# Designing an antibody against a DUF1272 protein

Our target is a DUF1272 domain-containing protein from Pseudomonadota.

Target sequence: MRTPRPIPSPAQEIPMLALRPGCECCDRDLPPDSTEARICTYECTFCADCVENKLHGICPNCGGELVKRPRRPAAMLARHPASTERIHHPERCRNAA

Starting Fv, with heavy (HC) and light (LC) chains each numbered sequentially: VH: QVQLQESGPGLVAPSQSLSITCTVSGFQSPFQVDNWVRQPPGKGLEWLGMINNLELKRYNSALKSRLSISKDNSKSQVFLKMNSLHTDDTARYYCARMNLSNMDYWGQGTTLTVSS VL: DIVLTQSPASLSASVGETVTITCRASGNVNEYLAWYQQKQGKSPQLLVYYADDLQDGVPSRFSGSGSGTQYSLKINSLQPEDFGSYYCQHSYNRSWTFGGGTKLEIK

Predicted starting complex, target first:
Amino acid sequence: MRTPRPIPSPAQEIPMLALRPGCECCDRDLPPDSTEARICTYECTFCADCVENKLHGICPNCGGELVKRPRRPAAMLARHPASTERIHHPERCRNAA
Amino acid sequence: QVQLQESGPGLVAPSQSLSITCTVSGFQSPFQVDNWVRQPPGKGLEWLGMINNLELKRYNSALKSRLSISKDNSKSQVFLKMNSLHTDDTARYYCARMNLSNMDYWGQGTTLTVSS
Amino acid sequence: DIVLTQSPASLSASVGETVTITCRASGNVNEYLAWYQQKQGKSPQLLVYYADDLQDGVPSRFSGSGSGTQYSLKINSLQPEDFGSYYCQHSYNRSWTFGGGTKLEIK
């Protein structure tokens, strides 16, 4: 029997962006201080070049808008590091399902 | 299957405005990008512009001062407006749909003649 | 705007021959380039996208290649149904353009 992961509750956590490290289309690095990262409402993460030239402004997963990802200040990164979860799904950026 | 059909006025006088409607039937998706392309008689294809499902728009830079693209998703319609027509705007006008990458569904096109 | 220059503007070839059509871009289009076939009196049909990806349902005798500013469409073993006009088109950045076209006549 595995221990369950803690499940956040609204009263007990401050939700925050994961700041994922890579573009799901081309896998280029998108460090937390990058100005080139774009996200949808579910935080699928893409670089500006792919949003312009492959996705034409539409998240290939949810169909929603892609907006500039806000950057976490360096002091807050020390306390709340960016995610290391790297997601790369190039097929979704060529022809949406 | 996705089908596109253009409808327009056929004949318009110079200096007037063009309005063409593309009606789309069949499969719909949130990822669609709709394009306008024209072809003067005996000449090649010219891209006019695009609109995505969130109404982000791009235009051929040489024509953008005269173009307006819009859509009504509830009616599955895409609209092209072009102002200040010249006889050089005589062409067959196509709408085409792409699913992110490229225009793989095309209407039959509708002919516009700009003549006195 | 990036200008696409196709060559040749026209050519004639026999059934069974192999032909190559080229598309030269005035600036780098980063493989955001497609090829369309247009038969007389018909709407264009997509053949190739992203420079070398073949559209579903297109015969394997068609192939695209290239990078940067130089791209090609190759047609192996021409069939009678391959006659018509061929256009390259880039979708790089905000203003997209078509090439001037290549008319292919089958002998």

Every structure and binding outcome here is a computer prediction, and none has been measured.

## Step 1: HC L54V, HC N99T, LC N93G

Together, HC L54V, HC N99T and LC N93G have no predicted effect on binding, so the starting design remains the parent sequence. In CDR-H2, HC Val54 rests against target Gly64 and Glu65, as leucine does. HC Thr99 stays marginal, and LC Gly93 keeps only the backbone hydrogen bond to target Asn53. Gains and losses elsewhere may cancel.

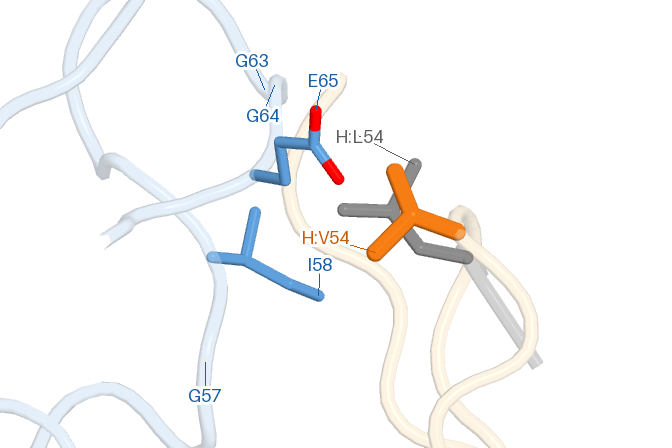
HC L54V near target Gly64 and Glu65, with the old side chain gray, the new one orange and target residues blue. Only one of the repeated predictions is pictured each time, with dashes for its possible hydrogen bonds; only those that persist from model to model count as bonds in the text.

## Step 2: HC N52W

With HC N52W, the model expects much looser binding than with the parent sequence, which we keep. HC Asn52 hydrogen-bonds to the backbone of target His56 and lies against target Ile58. The variant cannot be placed reliably; tryptophan is probably too bulky to fit here and make that bond.

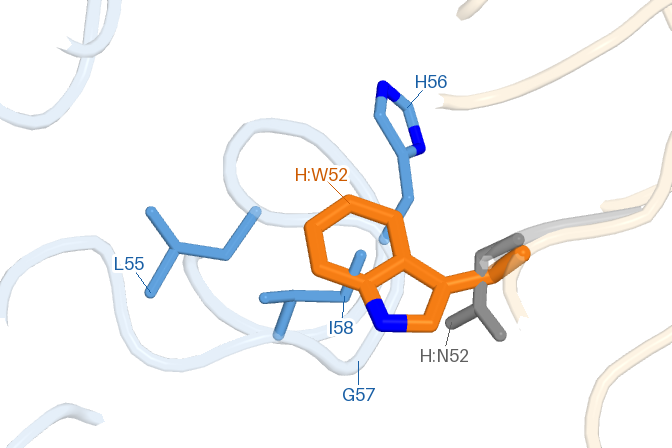
HC N52W, overlaid on the parent's pose, beside target His56 and Ile58.

## Step 3: LC Y50L

LC Y50L produces roughly equivalent predicted binding, and we leave it behind. In CDR-L2, LC Tyr50 leans on target Arg94 and hydrogen-bonds to the backbone of target Cys93. Leucine preserves only the packing, which suggests that the bond contributes little.

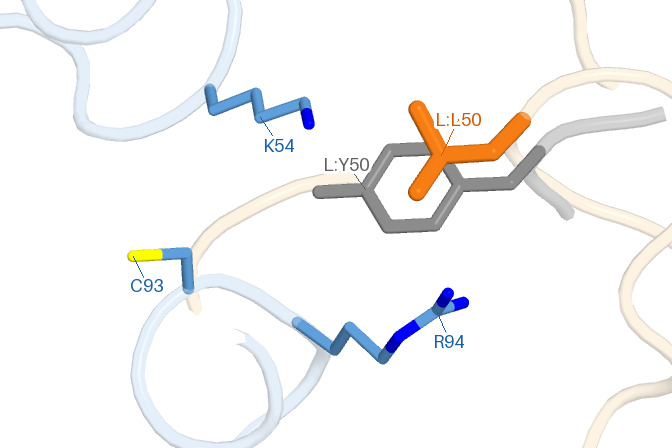
LC Y50L beside target Cys93 and Arg94.

## Step 4: HC L54V, HC L56K, HC L100N

Between the parent sequence and the variant with HC L54V, HC L56K and HC L100N, the better predicted binder is the variant, which becomes our parent.

The pose shifts. HC Val54 adds target Ile58 to its contacts, while HC Lys56, like the leucine before it, only grazes the target. In CDR-H3, HC Asn100 trades leucine's contacts with target Leu55, His56 and Ala96 for a backbone hydrogen bond to target Asn95. We cannot separate the contributions.

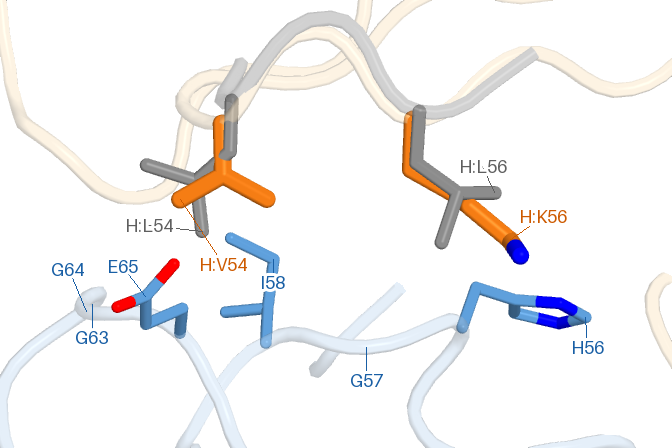
HC L54V and HC L56K near target His56, Ile58, Gly64 and Glu65.

## Step 5: HC P30G, HC F31H, HC S101G

Combining HC P30G, HC F31H and HC S101G weakens predicted binding, so the parent stands. In CDR-H1, HC Phe31 covers target Pro60 through Gly63; histidine instead touches target Ile58 and Gly63 and bonds to the target's Ala97 backbone. Both glycines lose faint contacts, and HC Asn100 loses its bond. Reduced packing or floppier loops could be responsible.

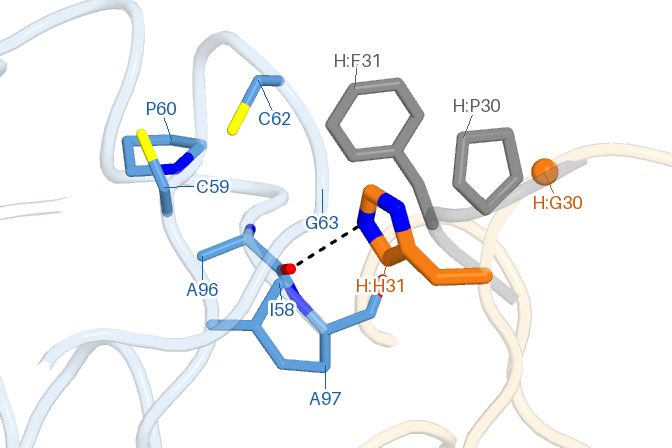
HC F31H and HC P30G near target Ile58, Pro60, Gly63 and Ala97.

## Step 6: HC Q32Y, LC N93G

With HC Q32Y and LC N93G, the model expects tighter binding, and we carry both forward. HC Tyr32 brushes target Ile58, where glutamine has no stable contact. In CDR-L3, LC Gly93 turns a glancing contact into a backbone-to-backbone hydrogen bond with target Asn53, perhaps through glycine's flexibility. HC Lys56 also forms a salt bridge with target Glu52. Either mutation could be helping.

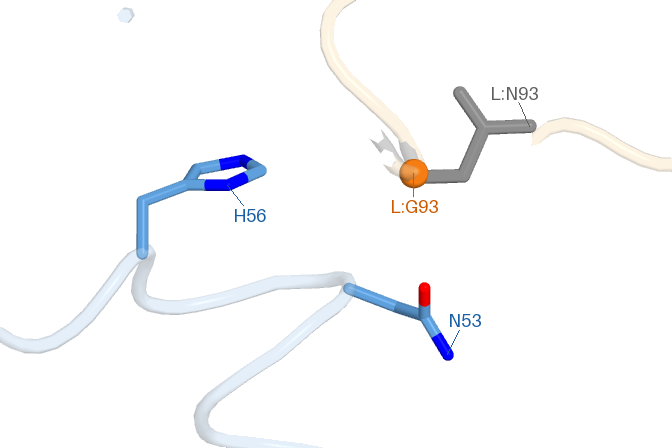
LC N93G beside target Asn53 and His56.

## Step 7: HC S101G

HC S101G produces about the same computed binding as the parent sequence, and we do not adopt it. HC Ser101 has no lasting hold on the target, and glycine merely skims target Asn95 and Ala96, so little changes at this position.

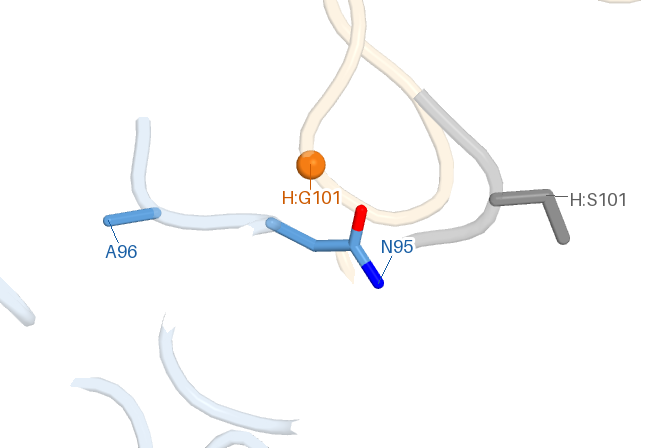
HC S101G near target Asn95 and Ala96, with the parent overlaid on the new pose.

## Step 8: HC F31R

Given the parent sequence and the HC F31R variant, the prediction favors the variant, our new parent. Arginine preserves phenylalanine's packing against target Ile58 and Gly63 and adds hydrogen bonds to the backbones of target Pro60 and Ala97. Exposed backbone oxygens probably suit a long side chain ending in hydrogen-bond donors.

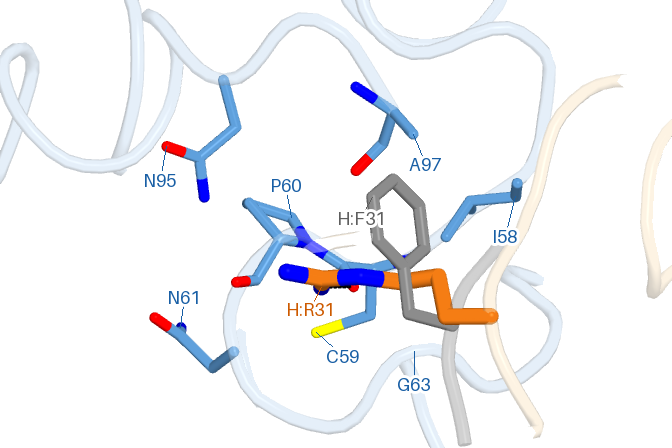
HC F31R among target Ile58, Pro60, Gly63 and Ala97.

## Step 9: HC N52A

HC N52A weakens predicted binding, and we keep asparagine. Alanine still touches target Ile58 but cannot bond to the backbone of target His56. Elsewhere, LC Asp52 loses its salt bridge with target Arg94. Since both a larger and a smaller replacement cost us, asparagine's compact amide seems to matter.

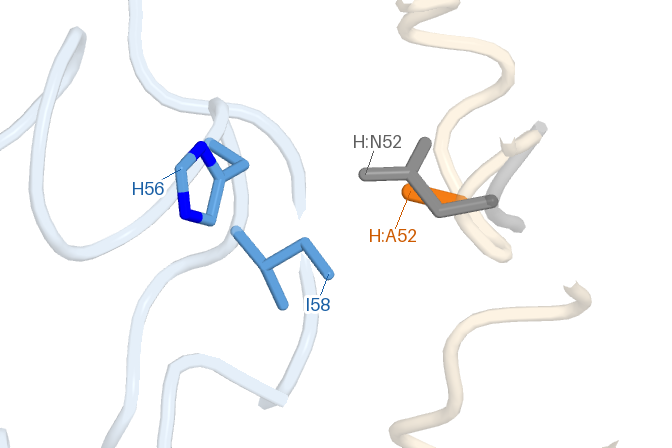
HC N52A beside target His56 and Ile58.

## Step 10: LC N30D

With LC N30D, the binder is predicted to be on par with the parent sequence, which stays. In CDR-L1, asparagine makes no consistent contact, whereas aspartate forms a salt bridge with target Lys54. Why no gain? Perhaps the pairing only repays the cost of displacing water from the charges.

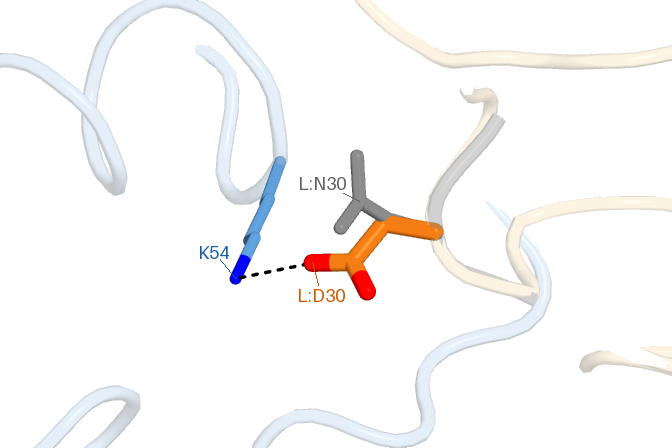
LC N30D beside target Lys54.

## Step 11: LC Y50F, LC G93P, LC R94S

LC Y50F, LC G93P and LC R94S together produce far looser predicted binding, and we discard them. The model finds no convincing arrangement, so we reason from the parent. Phenylalanine could plausibly keep LC Tyr50's packing on target Arg94. But proline constrains the backbone that bonds to target Asn53, and serine cannot replace LC Arg94's salt bridge with target Glu52.

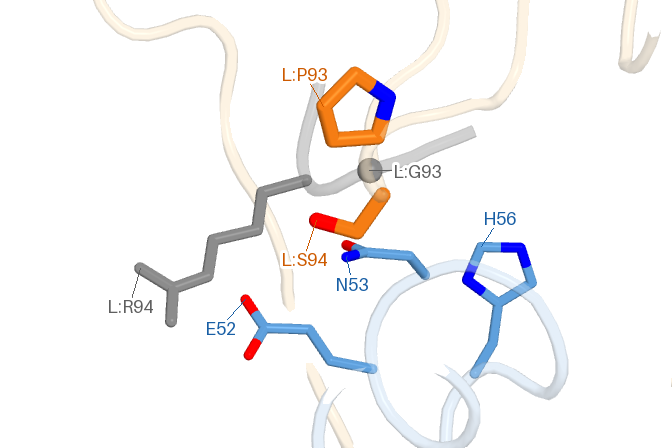
LC R94S and LC G93P near target Glu52, Asn53 and His56.

## Step 12: LC Y92S, LC R94K

Between the parent sequence and the variant with LC Y92S and LC R94K, the parent is predicted to bind far better, and it stays. Again the variant's placement is uncertain. Serine removes the ring that LC Tyr92 lays against target Asn53 and Lys54. Lysine retains the charge facing target Glu52 but lacks arginine's flat head. Either loss might explain this.

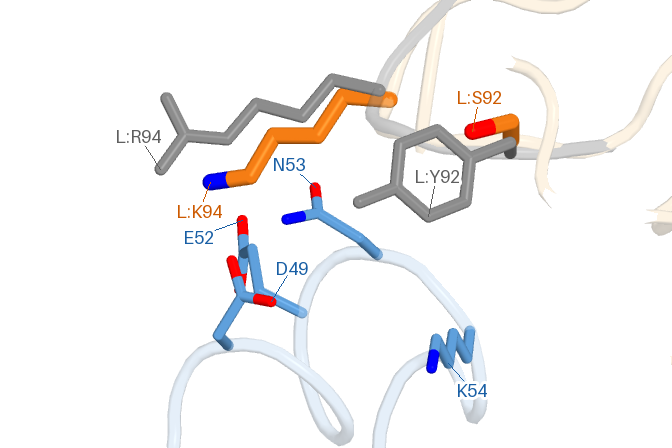
LC Y92S and LC R94K, overlaid on the parent's pose, near target Glu52, Asn53 and Lys54.

## Step 13: HC R31K, HC V33N, LC G93R

Together, HC R31K, HC V33N and LC G93R greatly weaken predicted binding, so we drop them. HC Lys31 keeps the bond to target Pro60 but loses target Gly63 and Ala97. HC Asn33 gives up valine's packing on target Ala97, while LC Arg93 still bonds through its backbone to target Asn53. A weaker grip on the target's C-terminus may contribute.

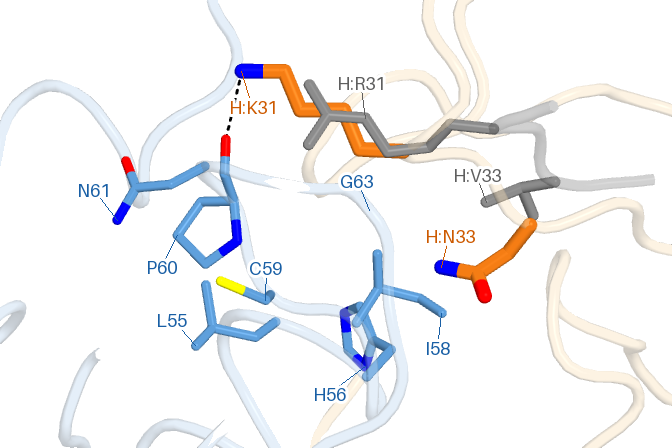
HC R31K and HC V33N near target His56, Ile58, Pro60 and Gly63.

## Step 14: HC N100H, LC G93Y

With HC N100H and LC G93Y, the model expects much looser binding, and the parent holds. No trustworthy pose emerges. HC Asn100 only grazes target Asn95 and Ala97, whereas LC Gly93 bonds to the target's Asn53 backbone. Tyrosine may disturb that close approach, though we cannot rule out the histidine.

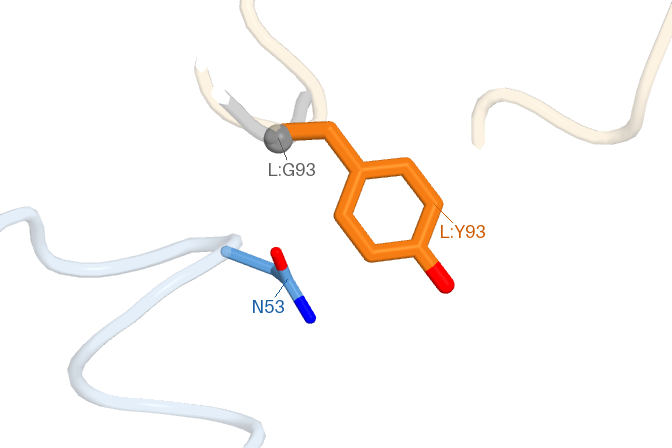
LC G93Y, overlaid on the parent's pose, beside target Asn53.

## Step 15: HC S101G

HC S101G produces tighter predicted binding than the parent sequence, and this time we keep it. Where serine has no stable contact, glycine forms a backbone-to-backbone hydrogen bond with target Ala96. LC Tyr32 and LC Tyr49 gain packing on target Asn95, and LC Ser91 on target Ala97.

Recall that this mutation is neutral in step 7. The parents differ only by HC F31R, so the arginine may help position the target's tail where glycine can meet it.

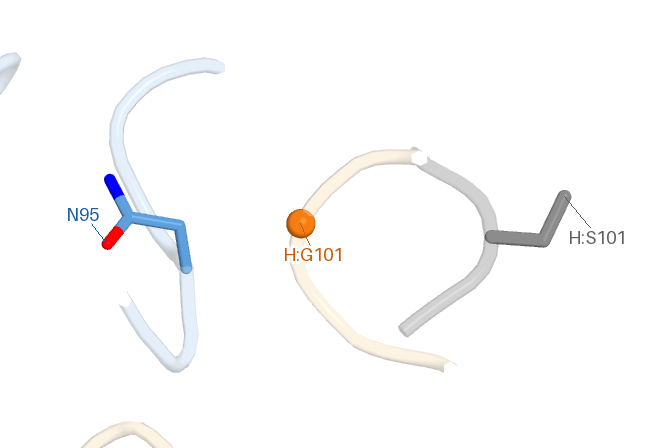
HC S101G near target Asn95, with the parent overlaid on the new pose.

## Step 16: LC R94Y

Of the parent sequence and the LC R94Y variant, the far better predicted binder is the parent, which we retain. Both side chains rest against target Glu52, so the local contacts do not explain the drop. Losing positive charge near that glutamate may matter, as may the packing lost elsewhere on target Asn95 and Ala96.

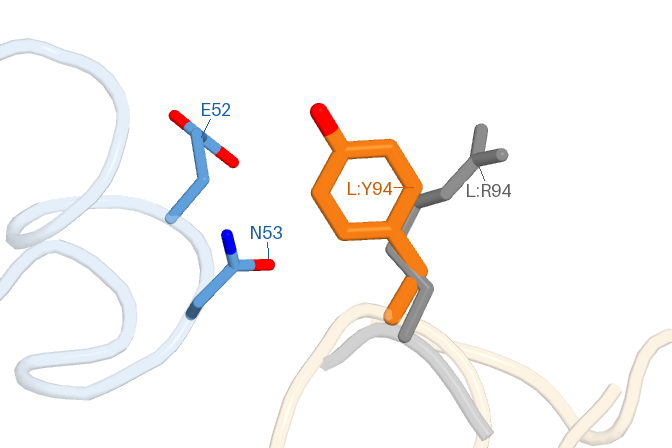
LC R94Y beside target Glu52 and Asn53.

## Step 17: HC N52D, LC Y32F, LC S91D

The combination of HC N52D, LC Y32F and LC S91D sharply weakens predicted binding, and we set it aside. The model cannot settle on a pose. Each mutation removes a side-chain donor that, in the parent, bonds to target backbone: HC Asn52 to His56, LC Tyr32 to Cys93, and LC Ser91 to Ala96. The aspartates may also bury unpaired charge.

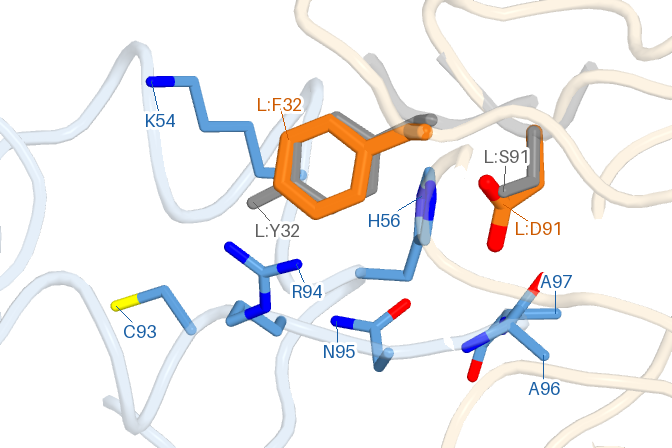
LC Y32F and LC S91D, overlaid on the parent's pose, near target His56, Cys93 and Ala96.

## Step 18: HC G101F, LC S91L, LC W96S

With HC G101F, LC S91L and LC W96S, the model expects far looser binding, so the parent stays. HC Phe101 touches target Ile58 and Asn95 but loses the bond to target Ala96. LC Leu91 keeps only its backbone bond to target His56, and LC Ser96 abandons tryptophan's packing on target His56 and Ala97. Together they appear to dismantle the tail's seat.

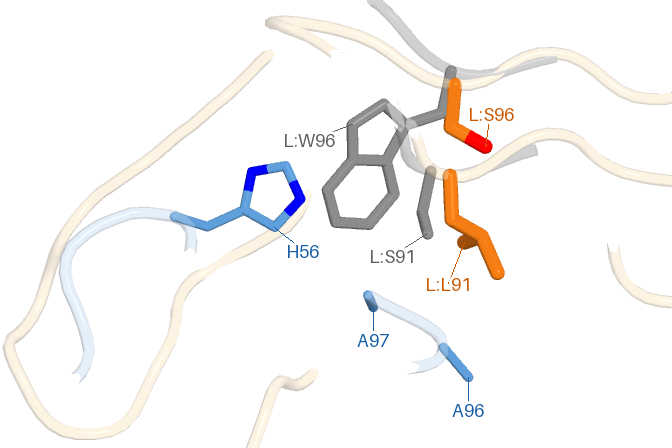
LC S91L and LC W96S near target His56, Ala96 and Ala97.

## What this target wants

Our best design comes from step 15. It has a confidently modelled interface and is predicted to bind far better than the start. It carries HC F31R, Q32Y, L54V, L56K, L100N and S101G, plus LC N93G.

Final sequence: VH: QVQLQESGPGLVAPSQSLSITCTVSGFQSPRYVDNWVRQPPGKGLEWLGMINNVEKKRYNSALKSRLSISKDNSKSQVFLKMNSLHTDDTARYYCARMNNGNMDYWGQGTTLTVSS VL: DIVLTQSPASLSASVGETVTITCRASGNVNEYLAWYQQKQGKSPQLLVYYADDLQDGVPSRFSGSGSGTQYSLKINSLQPEDFGSYYCQHSYGRSWTFGGGTKLEIK

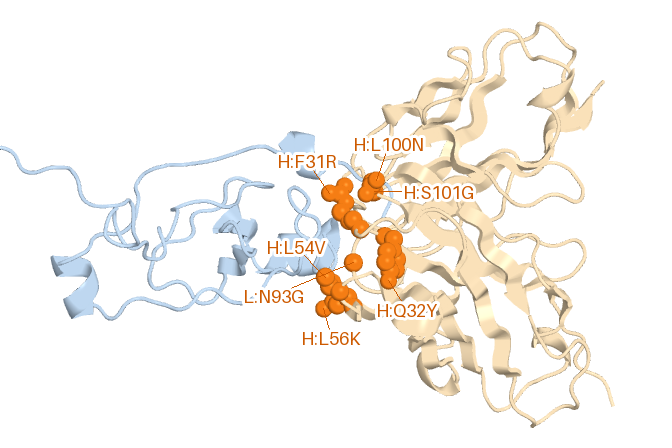
The final complex, with the target pale blue, the binder pale orange and the changed side chains as orange spheres.

The predictions favor hydrogen bonds to the target's exposed backbone. Along its loop, that means a long donor, HC Arg31, for target Pro60 and a compact amide, HC Asn52, for target His56, with HC Met50 and LC Trp96 packing against that histidine.

At the target's tail, they favor small residues, HC Gly101 and LC Ser91, bonding to Ala96, flanked by the rings of LC Tyr32 and LC Tyr49. Near target Asn53, they favor LC Tyr92 and LC Gly93. Target Glu52 is met by positive side chains, HC Lys56, HC Arg58 and LC Arg94, and target Arg94 by negative ones, LC Asp52 and LC Asp53.

The predictions argue against replacing HC Asn52 or LC Arg94. Less certainly, because these mutations come in groups, they disfavor bulk at HC 101, LC 91 and LC 93, and losing the rings at LC 92 and LC 96. An extra salt bridge to target Lys54 brings no predicted gain.